# Side-chain changes in a minibinder against a HigA family antidote protein

The target was a bacterial addiction module antidote protein of the HigA family, with the sequence: MTDAPVTIGMRPPHPGVFIREEVLEPLDLSVAQAADALGVRRATLSDLVNGKAALSPEMALRIEKAFGMSMDTLLKMQAWFDACAMRDRSDQIAVKRFVPKASAQS

The starting design was a helical minibinder of 88 residues: SYENLSEKEKFAILRMRAEMVAIKFALEAGLGDLIFAFYALLKSGVGTKEEEEKVFRKVLATKNPAEAAEVMREFIKEMRKKIAEMQQ

Computed backbone of the complex, before any changes:
């Protein structure tokens, strides 16, 4: 099997976008209907499903209760998304490896 | 209730559950490339609904990351073969 890096040029979906595309759209749920089912404000859910806000642990639990998606897995997806996004910007973060003051060399 | 759901809704639930299991096991095993390829091929629509339902049921039956990875690799292989045949 060819092992060309799939992740180069591809990124994990934002967890909120994943929820919109894989849960709300297939079930024909509007953001308003889903927000009602989750017990949250429409604006809060809208920000999540449009990728404007990160998935919080509380929201992840609400989604697990309402839709059966594992909270733990959703939070790992958020961490994975964040890590990939940050690696794309790695050269914008000017930090060098910390080198402890080891033994004296003189 | 589940029994009052349309066939479309039942399929969406099956897909959602299978994808979450596949994601869980792939992340546990550090197989991000594998789950990405699997997800990309599902989104592509190359597989028929019958083929997708079969793989979803297989994923749901897996008990560990190695089993889930094997199911995903088989699906990816089959879908890539279909794509290659379509390009002839």
């Amino acid at each position: 099997m060819t092992d060309a890096p799939v992740t180069i040029g591809m990124r994990p979906p934002h967890p909120g976008v994943f929820i919109r595309e894989e849960v709300l759209e297939p079930l024909d749920l509007s953001v308003a209907q889903a927000a009602d089912a989750l017990g949250v404000r429409r604006a809060t859910l809208s920000d999540l499903v449009n990728g404007k806000a990160a998935l919080s642990p509380e929201m992840a639990l609400r989604i697990e209760k309402a839709f059966g998606m594992s909270m733990d897995t959703l939070l790992k997806m958020q961490a994975w998304f964040d890590a990939c996004a940050m690696r794309d910007r790695s050269d914008q973060i000017a930090v060098k490896r910390f080198v402890p003051k080891a033994s004296a060399q003189s | 209730s589940y029994e009052n759901l349309s066939e479309k809704e039942k399929f969406a639930i099956l897909r959602m559950r299978a994808e979450m299991v596949a994601i869980k096991f792939a992340l546990e095993a550090g197989l991000g490339d594998l789950i990405f390829a699997f997800y990309a091929l599902l989104k592509s629509g190359v597989g028929t609904k019958e083929e997708e339902e079969k793989v979803f049921r297989k994923v749901l039956a897996t008990k560990n990351p190695a089993e889930a990875a094997e199911v995903m690799r088989e699906f990816i292989k089959e879908m890539r073969k279909k794509i290659a045949e379509m390009q002839q």

The site combined a largely nonpolar helical surface, including target Phe18, Thr73, Leu74, Met77 and Trp80, with loops carrying Met10 to Pro13, Met69 and Ser70. Target Glu21, Glu22 and Asp28 supplied negative charge. The binder met this site with its first two helices, placing Met20, Ile23, Leu27, Ile35, Phe36 and Tyr39 against the nonpolar parts and Lys8, Arg15 and Lys43 against the acids. All structures and effects on binding were computed, and none was tested experimentally.

## A37L

The A37L variant was expected to bind about as tightly as the starting design. Binder Ala37, in helix 2, had no consistent partner, whereas leucine reached target Val6 and Met10. This added nonpolar contact brought no evident benefit, and alanine was retained.

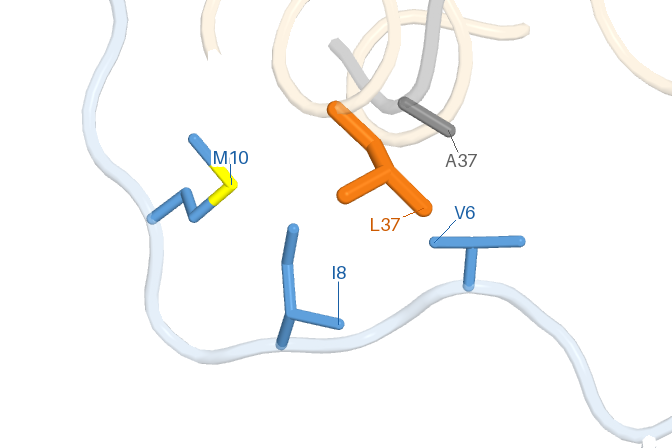
The A37L change beside target Val6, Ile8 and Met10, with the old side chain in gray, the new one in orange and target residues in blue. Throughout, dashed lines are the polar contacts of just the one model drawn; the text counts only contacts that most of the models share.

## L27V

L27V appeared to leave predicted affinity lower than at the start. Leu27, in binder helix 1, had rested against target Lys76 and Trp80, and the valine variant could not be placed reliably. Valine is shorter and less favorable in a helix, either of which may have mattered.

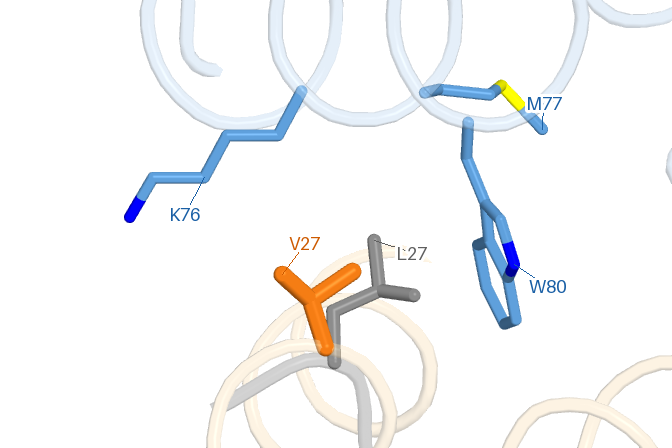
The L27V change with target Lys76, Met77 and Trp80.

## G32F

The sequence containing G32F bound with essentially unchanged tightness in the model. Gly32, in binder helix 2, only grazed target Trp80, while phenylalanine lay against it. An extra ring at this position apparently added little, and glycine was kept.

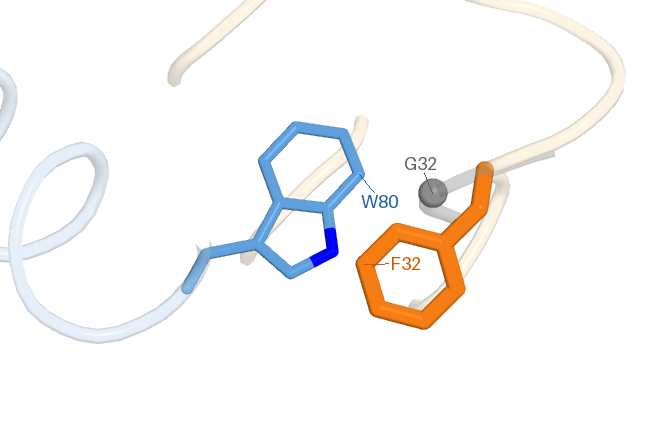
The G32F change beside target Trp80.

## I35W

With I35W in place, predicted binding rose sharply over the starting design. Ile35, in binder helix 2, had contacted only target Trp80, whereas tryptophan also reached Pro13 and Phe18. Binder Ile23 meanwhile exchanged its contacts with target Phe18 and Thr73 for one with Trp80. The broad indole ring probably filled nonpolar space that isoleucine could not span. This variant became the best design so far.

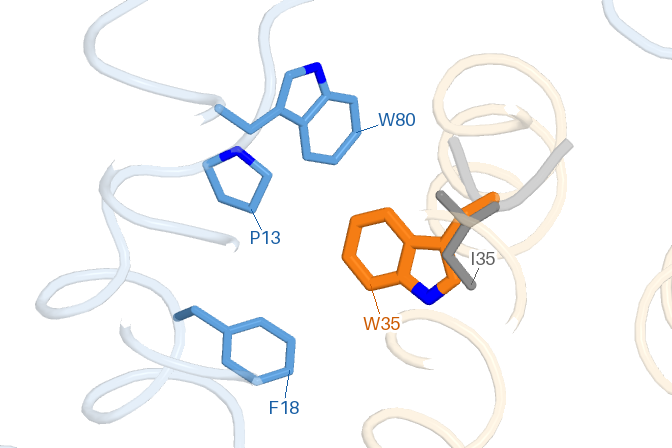
The I35W change among target Pro13, Phe18 and Trp80.

## M20Q

The binder bearing M20Q was predicted to engage the target far less tightly than the best design so far. Met20, in binder helix 1, had nestled among target Phe18, Met69, Thr73 and Leu74. Glutamine gave no dependable model of the complex. Although similar in length to methionine, it ends in a polar amide that is presumably costly to bury here.

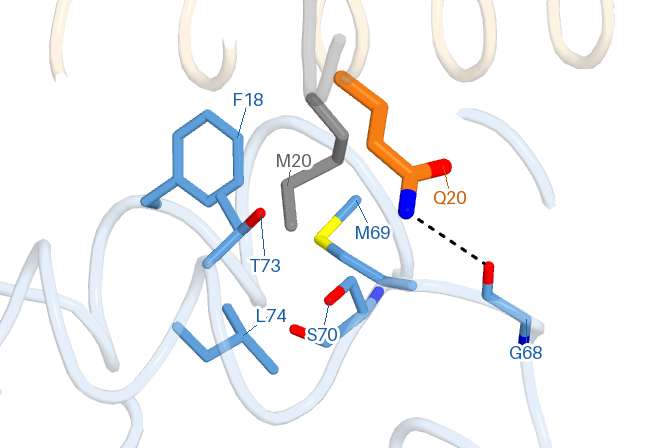
The M20Q change with target Phe18, Met69, Thr73 and Leu74.

## Y39E

Y39E was computed to bind much more loosely than the best design so far. Tyr39, in binder helix 2, had lain against target Phe18 and Glu22 and formed a hydrogen bond with the latter. The variant's placement was uncertain, but losing the ring and bringing an acid toward acidic target residues were plausible causes.

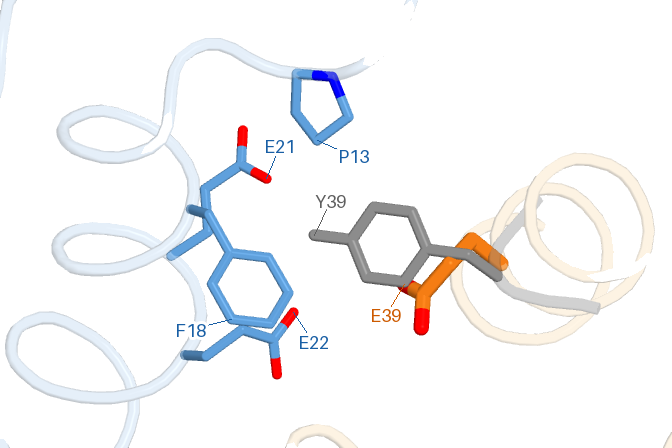
The Y39E change with target Pro13, Phe18, Glu21 and Glu22.

## I23F

The I23F variant was expected to bind far more weakly than the best design so far. In binder helix 1, Ile23 touched target Met77 and Trp80, and phenylalanine added Thr73 and Lys76. Binder Trp35, however, lost its contact with target Trp80. The bulky ring may have gained its own contacts by disturbing the fit of its neighbors.

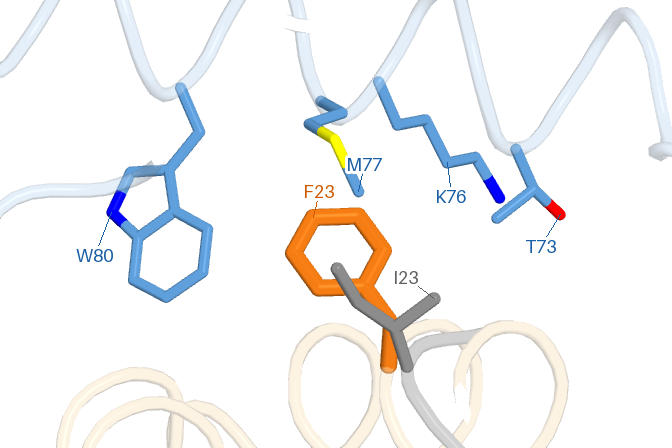
The I23F change among target Thr73, Lys76, Met77 and Trp80.

## Y39F and K43V

Together, Y39F and K43V left predicted affinity far below that of the best design so far. These helix 2 changes removed both the hydroxyl that bonded to target Glu22 and the lysine that formed salt bridges with target Glu21 and Glu22. No reliable bound arrangement emerged. The acids probably lacked partners, although the two changes could not be judged separately.

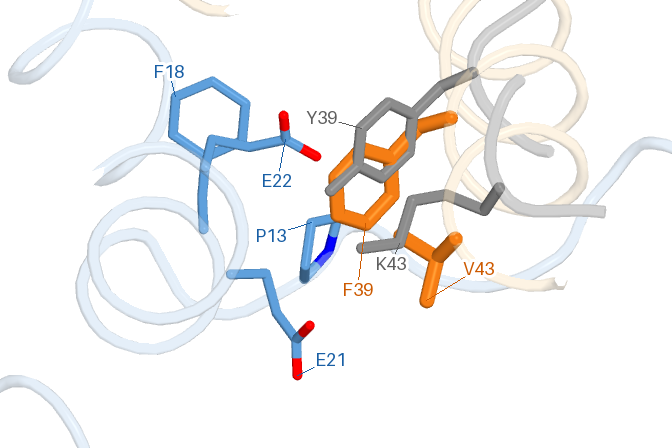
The Y39F and K43V changes with target Pro13, Phe18, Glu21 and Glu22.

## M20D

The sequence containing M20D was modeled as binding more loosely than the best design so far. Aspartate kept methionine's contact with target Met69 and formed hydrogen bonds to Thr73 and Ser70, including the serine's backbone, but no longer reached Phe18 or Leu74. Binder Met16 gained target Val23 and Phe67, while binder Ile23 traded target Trp80 for Phe18. The new interactions apparently did not repay the loss of buried methionine.

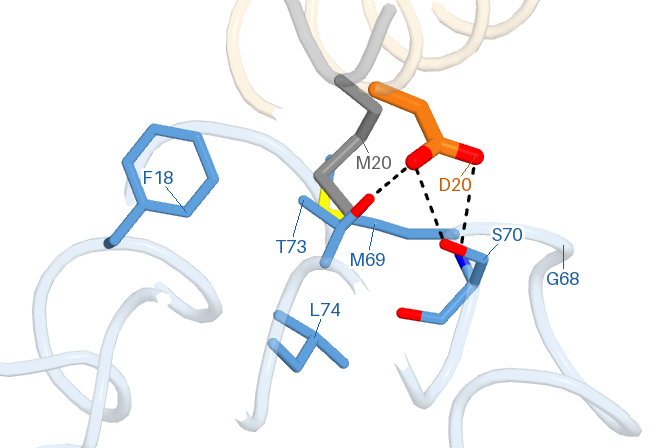
The M20D change with target Phe18, Met69, Ser70, Thr73 and Leu74.

## A40E

With A40E in place, computed binding fell steeply from the best design so far. Neither residue at this helix 2 position made a lasting target contact. Nearby, binder Tyr39 switched its hydrogen bond from target Glu22 to Glu21, and binder Lys43 lost its salt bridge to target Glu22. Added negative charge may have been unfavorable near these acids, though the contacts alone did not explain so large an effect.

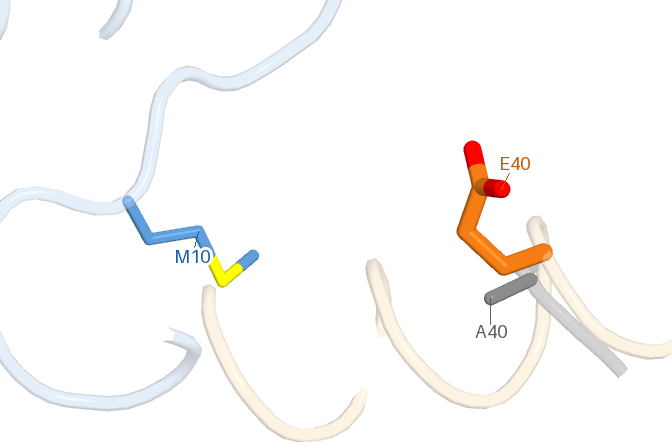
The A40E change with target Met10.

## I76M

The binder bearing I76M was predicted to engage the target about as tightly as the best design so far. Position 76 lay in binder helix 4, where neither side chain consistently touched the target. The change was not carried forward.

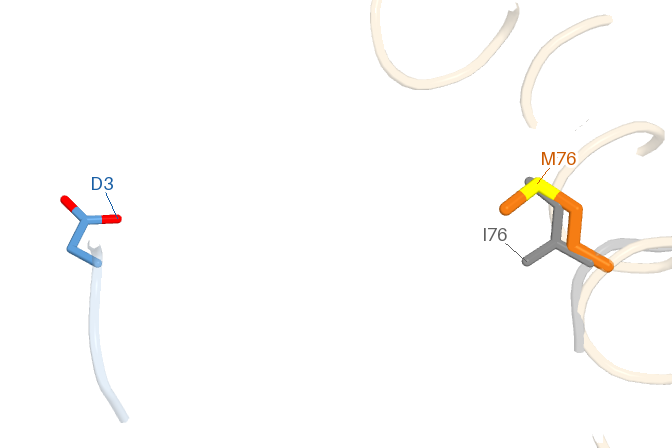
The I76M change with target Asp3.

## R15Y

R15Y was computed to bind far more loosely than the best design so far. Arg15, in binder helix 1, had formed a salt bridge with target Glu22, which neutral tyrosine cannot reproduce. That loss probably contributed, but the modeled complex was too uncertain to show what tyrosine did instead.

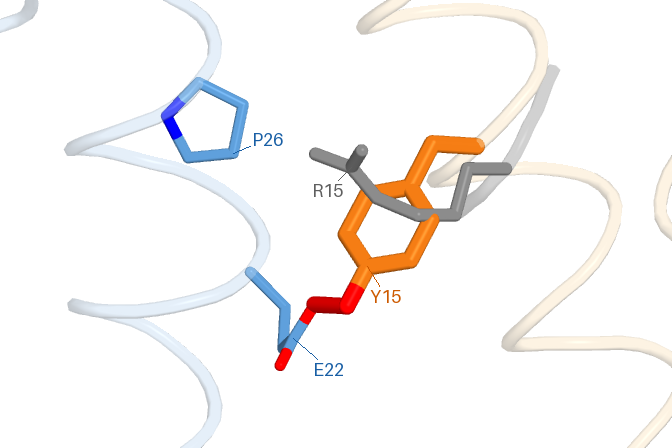
The R15Y change with target Glu22 and Pro26.

## R80H

The R80H variant was expected to bind much as the best design so far did. Neither arginine nor histidine at this position in binder helix 4 held a steady contact with the target, and arginine remained.

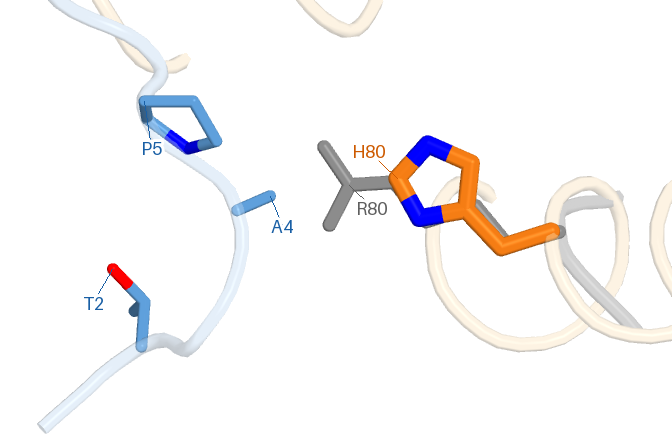
The R80H change with target Thr2, Ala4 and Pro5.

## E19L

E19L appeared to leave predicted affinity higher than that of the best design so far. Glu19, in binder helix 1, had pressed against target Glu22, bringing like charges together. Leucine kept that contact without the charge and also reached target Phe18. Relief of repulsion and added nonpolar packing probably both helped, and E19L was carried forward alongside I35W.

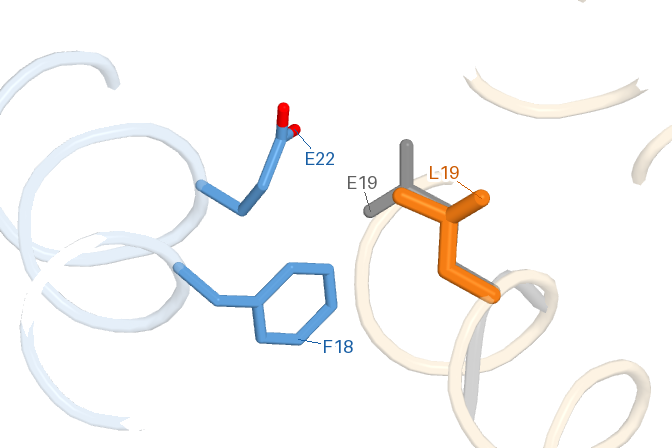
The E19L change beside target Phe18 and Glu22.

## R15Y and G32A

The sequence containing R15Y and G32A was modeled as binding much more loosely than the best design so far. Binder Arg15 had paired with target Glu22, and binder Gly32 had brushed target Trp80. The variant could not be positioned with confidence. The earlier result for R15Y alone pointed to that change, leaving the effect of G32A unresolved.

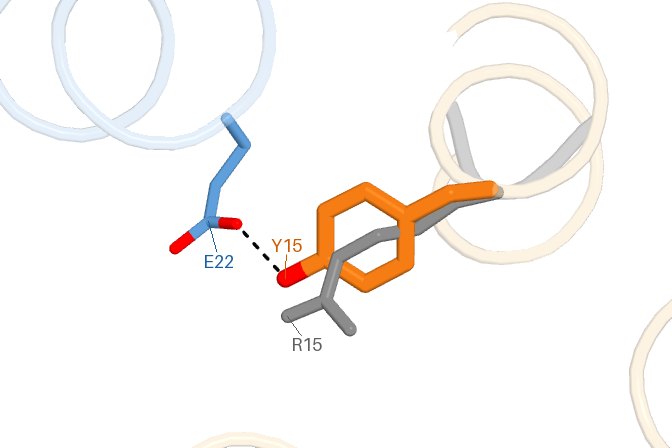
The R15Y change beside target Glu22.

## R15E

With R15E in place, predicted binding fell below the best design so far. Glutamate still touched target Glu22, but a presumably repulsive pairing replaced the salt bridge. At target Glu21, binder Tyr39 gained a hydrogen bond and binder Lys43 lost its salt bridge. The contacts did not explain why charge reversal cost less than tyrosine had.

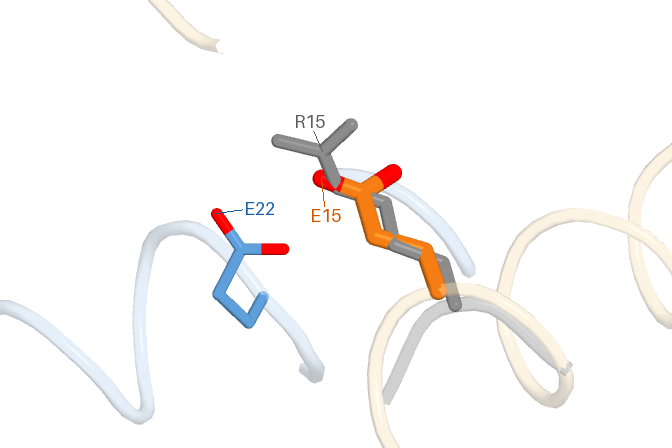
The R15E change beside target Glu22.

## Y39K and K43H

The binder bearing Y39K and K43H was predicted to engage the target less tightly than the best design so far. Binder Lys39 stayed against target Phe18 and formed salt bridges with Glu21 and Glu22, but lacked tyrosine's contact with Pro13. Binder His43 made no persistent contact. The salt bridges had thus moved from position 43 to 39, which seemingly could not replace having both a ring and a lysine.

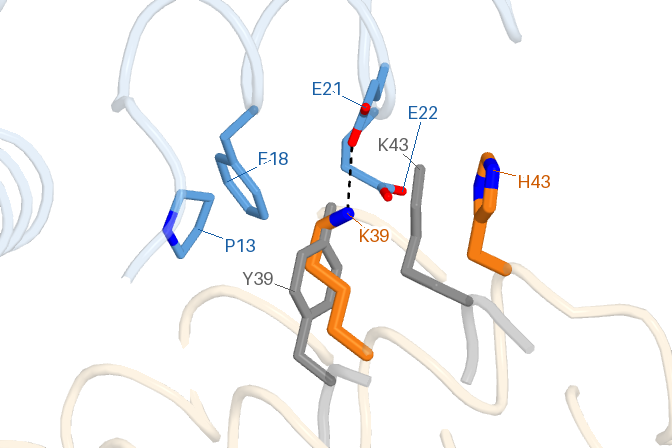
The Y39K and K43H changes with target Pro13, Phe18, Glu21 and Glu22.

## M20D in the presence of E19L

M20D, now made beside binder Leu19, was computed to bind far more loosely than the best design so far. Aspartate again gave up target Phe18 and Leu74 for hydrogen bonds to Ser70 and Thr73. Binder Ala12 gained target Leu27 and binder Met16 gained target Val23 and Phe67, while binder Trp35 lost target Pro13. The result again suggested a need for nonpolar bulk at position 20.

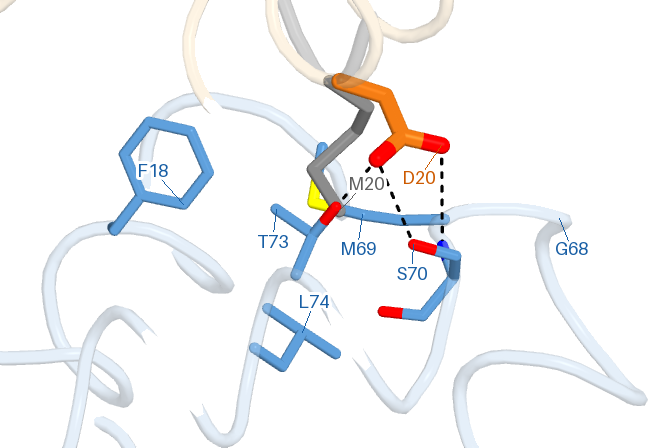
The M20D change among target Phe18, Met69, Ser70, Thr73 and Leu74.

## I23L and F36L

The variant with I23L and F36L was expected to bind more tightly than the best design so far. In binder helix 1, Leu23 kept target Met77 and Trp80 and added Thr73. In binder helix 2, Leu36 kept target Met10, Arg11 and Pro12 but exchanged Pro13 for Trp80. Binder Met20 and Trp35 gained target Ser70 and Met77, respectively, while binder Lys43 lost its salt bridge to target Glu22. The nonpolar side chains may have fitted together better, though neither change could be credited alone. Both were kept.

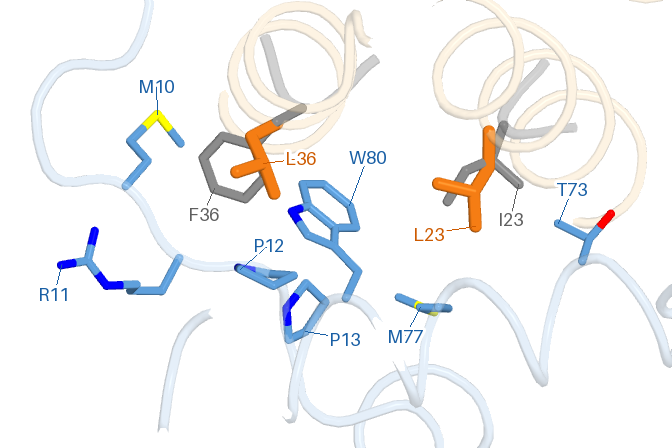
The I23L and F36L changes with target Met10 to Pro13, Thr73, Met77 and Trp80.

## E19L, I23L, I35W and F36L combined

The best design overall carried E19L, I23L, I35W and F36L: SYENLSEKEKFAILRMRALMVALKFALEAGLGDLWLAFYALLKSGVGTKEEEEKVFRKVLATKNPAEAAEVMREFIKEMRKKIAEMQQ

It was predicted to bind far more tightly than the starting design, and its interface was modeled with confidence.

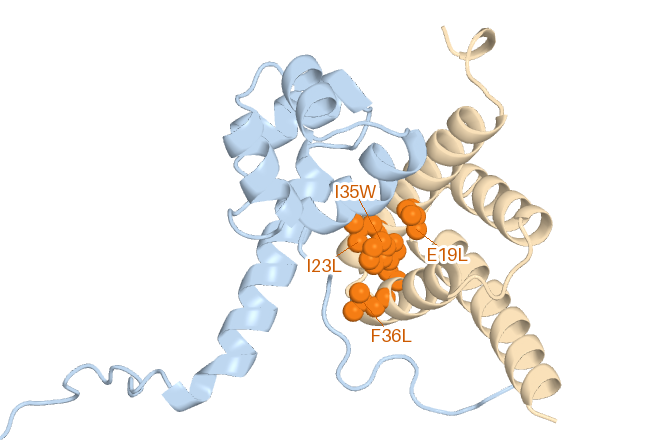
The final complex, with the target in pale blue, the binder in pale orange and side chains that differ from the start as orange spheres.

The predictions favored a closely fitted nonpolar face over target Phe18, Met77 and Trp80. On the binder, this meant tryptophan at 35, methionine at 20 and leucine at 19 and 27, with leucines at 23 and 36 supported as a pair. Polar residues at 20, phenylalanine at 23 and valine at 27 were disfavored. Extra contacts from 32 or 37, and the changes in helix 4, made little difference.

Around target Glu21 and Glu22, the predictions favored positive charge and hydrogen-bond donors, supplied by binder Arg15, Tyr39 and Lys43, although Lys43 was never changed alone. They argued against removing these partners and against placing acidic side chains at binder positions 15, 19, 39 or 40.